# Side-chain swaps in a minibinder against an Lsm C-terminal domain-containing protein

The target is an Lsm C-terminal domain-containing protein from the TACK group.

Target sequence: MANIGRRMFFDELSKLLKKIVTAVTIDGKTYTGNLEGYDPESMSICLTNAKDEEAKTIPQIFFVSNTISKIYTTEKPFNLQGLANRLERIFPRMVKHYDDIGVIVVMDKVRINASGLLEGSGPIAERALRVYNEFIKEKSKA

Starting binder sequence: QLTLRDLRQEIRDAYRNFQGDLQEAKQDAGGGEPAPKAVADATEVFREMVKYLTRVYIESQLAAQ

Computed backbone of the complex, before any changes:
Amino acid sequence: MANIGRRMFFDELSKLLKKIVTAVTIDGKTYTGNLEGYDPESMSICLTNAKDEEAKTIPQIFFVSNTISKIYTTEKPFNLQGLANRLERIFPRMVKHYDDIGVIVVMDKVRINASGLLEGSGPIAERALRVYNEFIKEKSKA
Amino acid sequence: QLTLRDLRQEIRDAYRNFQGDLQEAKQDAGGGEPAPKAVADATEVFREMVKYLTRVYIESQLAAQ
């Protein structure tokens, strides 16, 4: 199966342990939950706090012996461009988005990233943070 | 390059945002007198926008020399 000194599929899969993944069964059903374990010989996996396609919570589910066709992470990266577009409505032509470092700068003085306000104070920073908070709320209510 | 027409349009847009801020502050006060802090904050944001836009315009003109 695995050889010492080779990269393995299961080394990468192990990095997803304790993280939220989506598993697709061979009959096409999807389940999203925390990857708690797997058996590389049988491709059995265990998810906890899993949700089915109807968002029904299953506290623990095992998928035994080759019943899974795909496993992938469902977490999307933070949509910084979407936030920058929102800030442009309030601060037209005053917003710079530095995609390479994941930072938005407003009027060369207020800095925001995926986690919120990095730098800045006063009414401009408060307005920008209000836009960020509204943007976050909209994404969490889907 | 930025033109004076571009600067005028950007300042008009900033003023429109300022007017919207004042209307929001009035609505938040139930249609009565808006909170003094809300007016002061909106005024400060508008002032800073005009300063920024003007500085960028001037810098654009100087870089073209």

All structures and binding outcomes described here are computed predictions, not measurements.

## Trial 1: V45H

The swap V45H ranks far lower than the starting design, which serves as the baseline. Binder Val45, on helix 2, rests against the target's Pro123 and Ile124. With histidine there, the binder cannot be placed reliably, so the new contacts are unknown. A larger, polar ring probably suits this nonpolar patch poorly. Val45 stays.

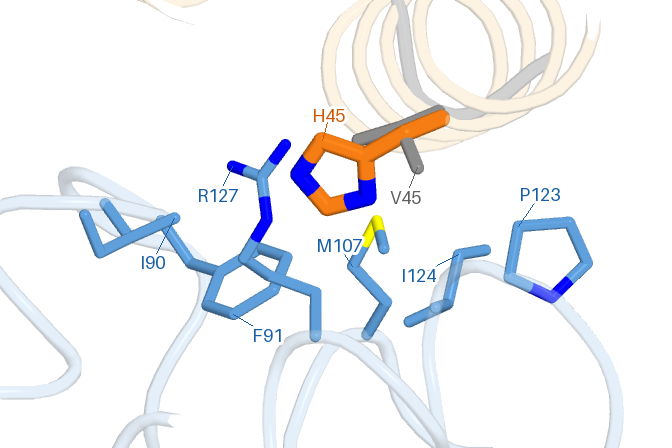
V45H laid onto the baseline pose near target Phe91, Pro123 and Ile124, with the old side chain gray, the new one orange and target residues blue. Here and below, any dashes link polar atoms that lie close in one sampled model; the text follows the consensus of the predictions, so the two can differ.

## Trial 2: V45H and R55K

Pairing V45H with R55K, also on helix 2, is predicted to weaken binding greatly. In the baseline, binder Arg55 forms a salt bridge with target Asp108; the variant's pose is uncertain. Lysine preserves the charge, and the histidine alone is enough to account for the drop. Neither swap is kept.

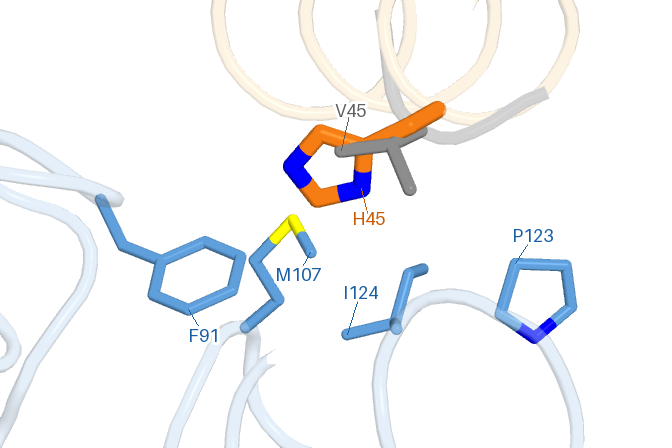
V45H laid onto the baseline pose beside target Phe91, Met107, Pro123 and Ile124.

## Trial 3: D41K and Y52L

With D41K and Y52L on helix 2, the design ranks far lower and is set aside. Binder Asp41 touches target Pro123 near the like-charged Glu126, while binder Tyr52 lies across target Met94, Met107 and Asp108. The variant has no dependable pose. Lysine should relieve the repulsion, making the lost aromatic ring the likelier cause, but the swaps are not separated.

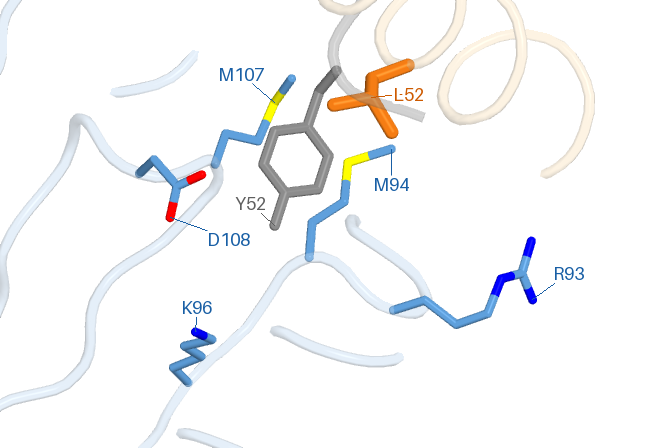
Y52L with target Met94, Met107 and Asp108.

## Trial 4: Y52Q

On its own, Y52Q is predicted to weaken binding. Its contacts cannot be assigned, but a flexible, polar glutamine probably covers target Met94 and Met107 less well than a broad tyrosine ring does. The baseline retains Tyr52.

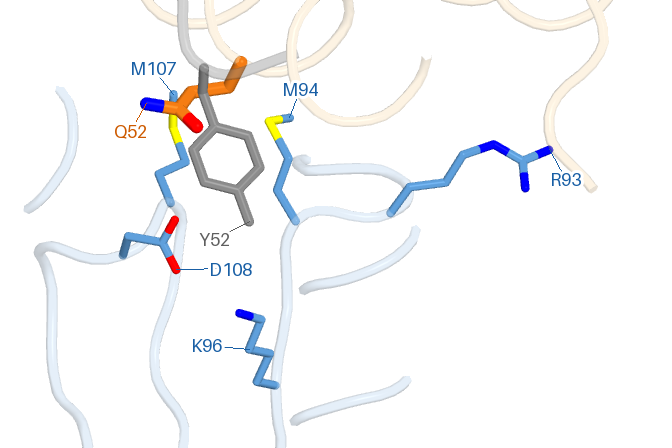
Y52Q beside target Met94, Met107 and Asp108.

## Trial 5: R55K

R55K alone leaves the ranking essentially unchanged. Lysine takes over the salt bridge to target Asp108, and binder Met49 gains contact with target Met107. Either positive side chain appears adequate, which supports histidine as the cause of the drop in trial 2. Arg55 stays.

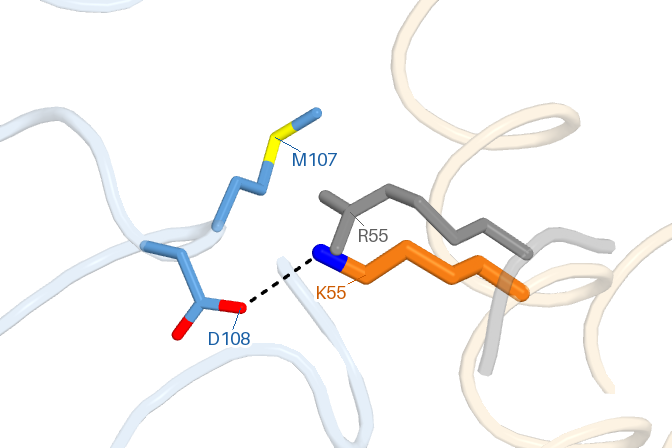
R55K with target Met107 and Asp108.

## Trial 6: M49N

The helix 2 swap M49N ranks about level with the baseline. Binder Met49 nestles against target Phe91 and Met94; asparagine keeps the Met94 contact and hydrogen-bonds to the backbone of target Ile90.

Elsewhere, binder Asn17 shifts its hydrogen bond from the backbone of target Ile90 to that of Arg89, and binder Asp21 gains a salt bridge to target Arg130. However, binder Glu48 loses its bridge to target Lys109, and binder Glu24 nears the target's like-charged Glu134. These changes may cancel out. Met49 is retained.

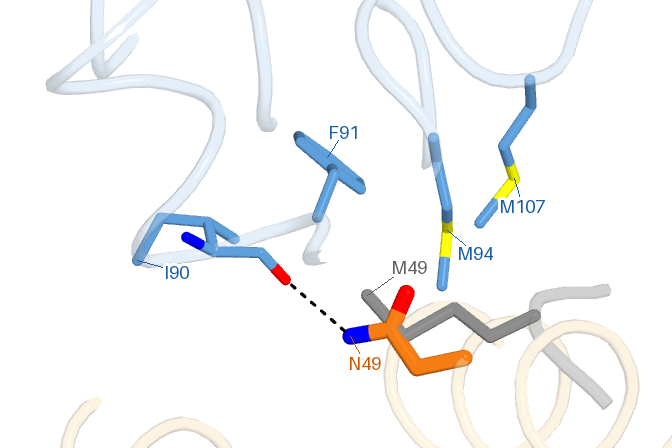
M49N among target Ile90, Phe91, Met94 and Met107.

## Trial 7: D21P and M49W

Together, D21P and M49W are predicted to weaken binding sharply. Binder Asp21, on helix 1, pairs with target Arg127 in the baseline. Proline removes that charge and may distort the helix, while tryptophan may crowd target Phe91 and Met94. No trustworthy pose emerges, and either swap could be responsible. Both are dropped.

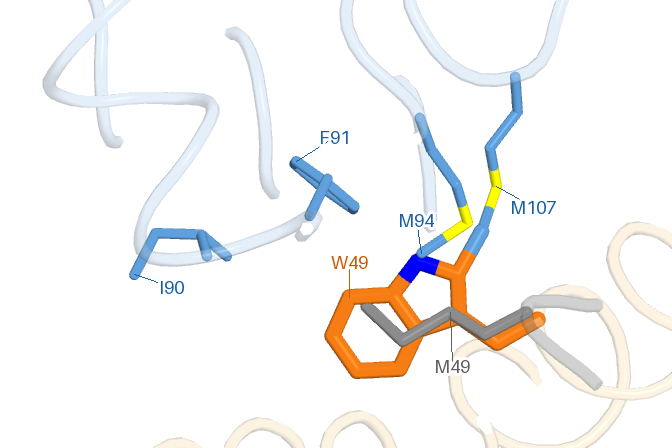
M49W among target Ile90, Phe91, Met94 and Met107.

## Trial 8: V45W and R55M

The variant carrying V45W and R55M ranks far lower, so the baseline stands. Its placement is unresolved. Tryptophan may be too large for valine's place against target Pro123 and Ile124, and neutral methionine cannot form a salt bridge with target Asp108.

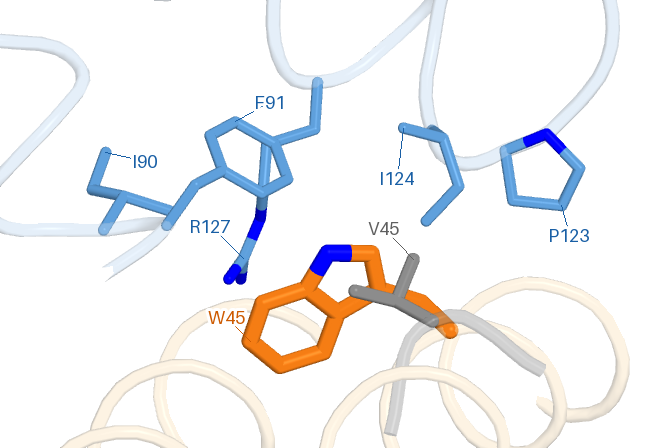
V45W near target Phe91, Pro123, Ile124 and Arg127.

## Trial 9: E48V and R55M

Combining E48V with R55M is predicted to weaken binding greatly. Binder Glu48, on helix 2, forms a salt bridge with target Lys109 and leans on Ile124. Although the variant's contacts are uncertain, it removes the charged partners of target Asp108 and Lys109 together, a plausible reason for the loss. Neither swap carries forward.

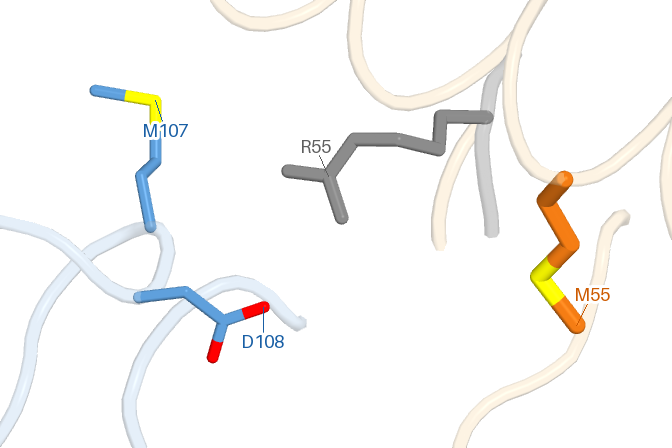
R55M laid onto the baseline pose near target Met107 and Asp108.

## Trial 10: N17A and D21K

On helix 1, N17A with D21K ranks far lower and is discarded. Alanine cannot reproduce the side-chain hydrogen bond from binder Asn17 to the backbone of target Ile90, and lysine would face target Arg127 with a like charge. Repulsion is a reasonable explanation, but there is no reliable pose to confirm it.

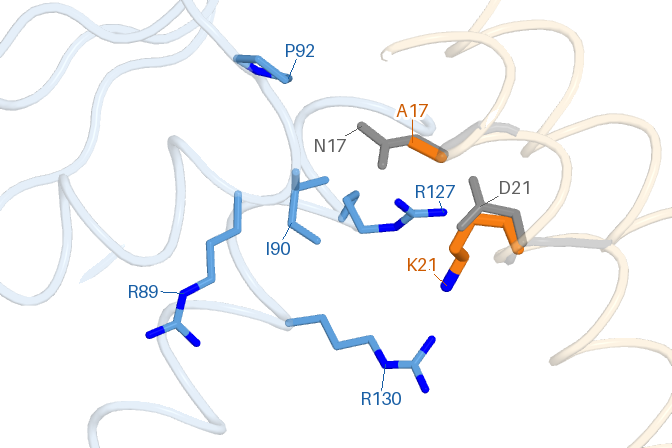
N17A and D21K laid onto the baseline pose near target Ile90, Arg127 and Arg130.

## Trial 11: D21W and V45I

D21W and V45I together are predicted to strengthen binding. Binder Trp21 gives up aspartate's salt bridge and instead lies against target Ile90 and Arg127, while binder Ile45 keeps valine's contacts with target Pro123 and Ile124. Binder Glu24 now pairs with target Arg127, and binder Met49 reaches target Met107.

An indole ring suits both aliphatic and arginine side chains, and isoleucine adds a little nonpolar volume. Fuller packing may therefore explain the gain, though neither swap can be credited alone. Both enter the baseline.

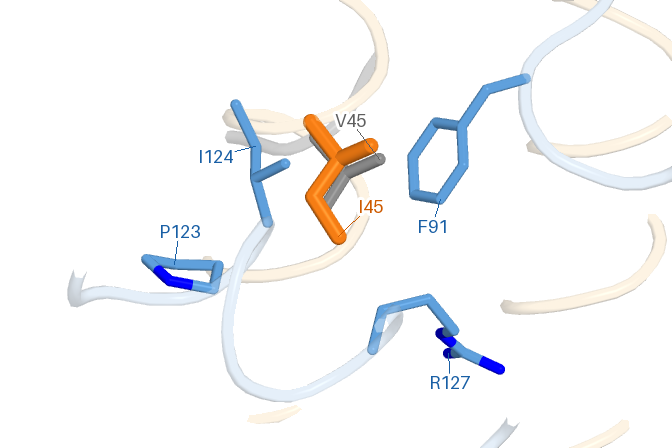
V45I with target Phe91, Pro123, Ile124 and Arg127.

## Trial 12: E10N and Q27E

With E10N and Q27E added on helix 1, the design ranks higher. Binder Asn10 still touches target Arg93 but lacks glutamate's salt bridge to it. Binder position 27 makes no lasting target contact before or after. The contacts do not explain the gain. Both swaps carry forward.

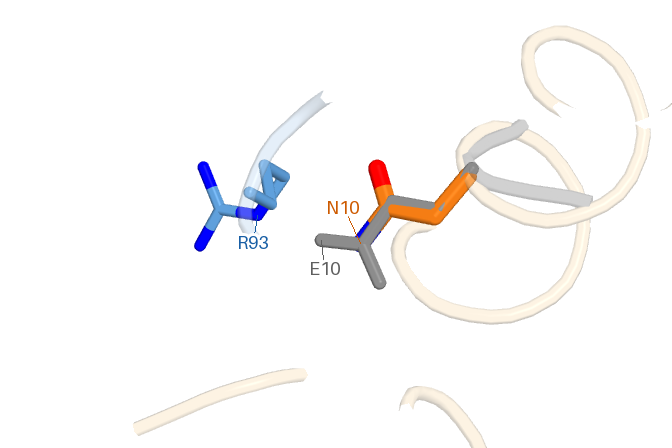
E10N beside target Arg93.

## Trial 13: N17V

The single swap N17V is predicted to strengthen binding. In the baseline, binder Asn17 hydrogen-bonds to the backbone of target Arg89 and Ile90. Valine instead sits against target Ile90 and Pro92, and binder Met49 picks up contact with target Phe91. Compact nonpolar packing may be worth more here than hydrogen bonds that compete with water. Val17 joins the baseline.

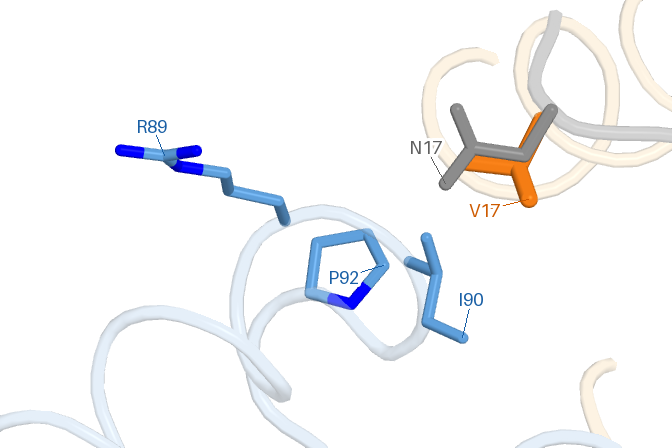
N17V with target Arg89, Ile90 and Pro92.

## Trial 14: V17W and I45Y

A design with V17W and I45Y ranks far lower. Binder Val17 fits against target Ile90 and Pro92, and binder Ile45 against target Pro123, Ile124 and Arg127. The variant cannot be positioned with confidence, but large rings may overfill either site, in keeping with the histidine and tryptophan variants at position 45. The baseline is unchanged.

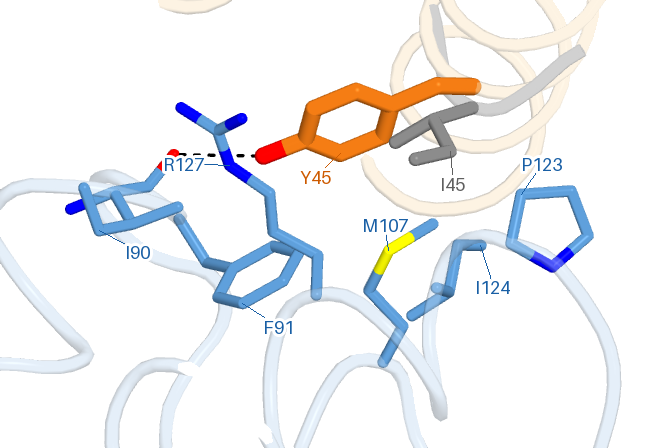
I45Y near target Phe91, Pro123, Ile124 and Arg127.

## Trial 15: Q1N

Q1N makes no appreciable difference to predicted binding. Neither side chain at the binder's N-terminal loop engages the target steadily, which probably explains the tolerance. Gln1 stays.

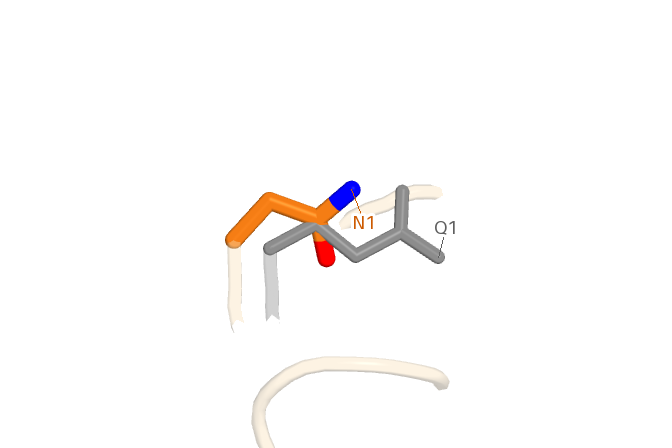
Q1N, with no target residue close enough to draw.

## Trial 16: W21I and E44D

The pair W21I and E44D ranks lower. Binder Ile21 keeps contact with target Arg127 but loses tryptophan's reach to Ile90. On helix 2, binder Glu44 rests on target Pro123, which the shorter aspartate only grazes. Reduced packing at either site could account for the decline, and neither swap is kept.

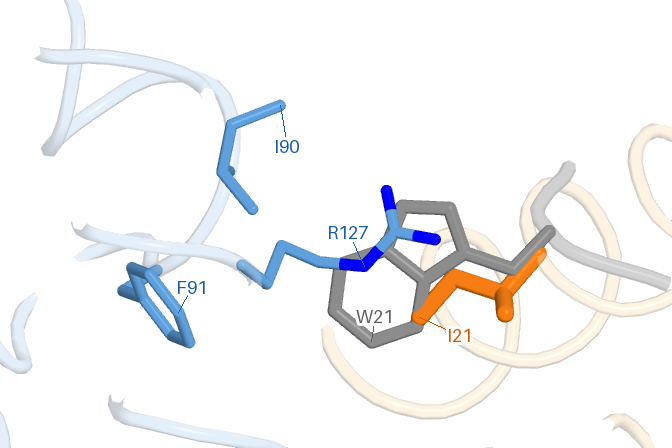
W21I with target Ile90, Phe91 and Arg127.

## The final design

The best design comes from trial 13 and carries E10N, N17V, D21W, Q27E and V45I. It ranks far higher than the start, and its interface is predicted with confidence.

Final binder sequence: QLTLRDLRQNIRDAYRVFQGWLQEAKEDAGGGEPAPKAVADATEIFREMVKYLTRVYIESQLAAQ

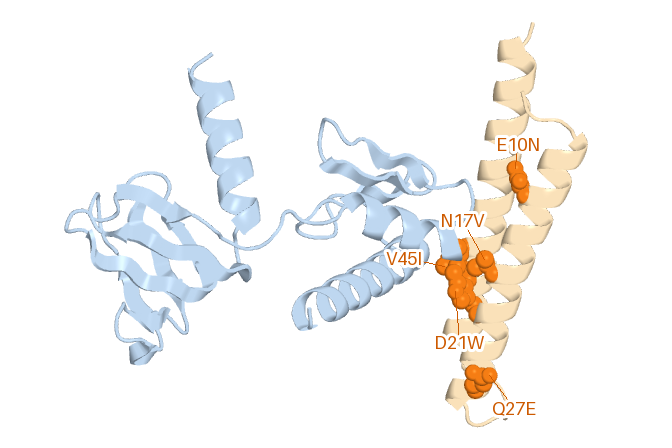
The final complex, with the target pale blue, the binder pale orange and side chains that differ from the start as orange spheres.

## What this target wants from a binder

The predictions favor closely fitted nonpolar side chains supported by salt bridges. Compact, branched residues suit binder position 17, against target Ile90 and Pro92, and position 45, against target Pro123 and Ile124. Aromatic rings are favored at binder position 21, spanning target Ile90 and Arg127, and position 52, over target Met94 and Met107. Binder Met49 and Leu53 also contact target Met94, although asparagine is tolerated at 49.

Among the polar contacts, binder Glu24 pairs with target Arg127 and Arg130, binder Glu48 with target Lys109, and arginine or lysine at binder position 55 with target Asp108. Binder Asn10 hydrogen-bonds to target Arg93 in the final model.

The predictions argue against rings at binder position 45 and against losing the ring at 52. On the less direct evidence of paired swaps, they also disfavor tryptophan at 17 or 49, proline or lysine at 21, smaller residues at 21 and 44 together, and removing the charges at 48 and 55.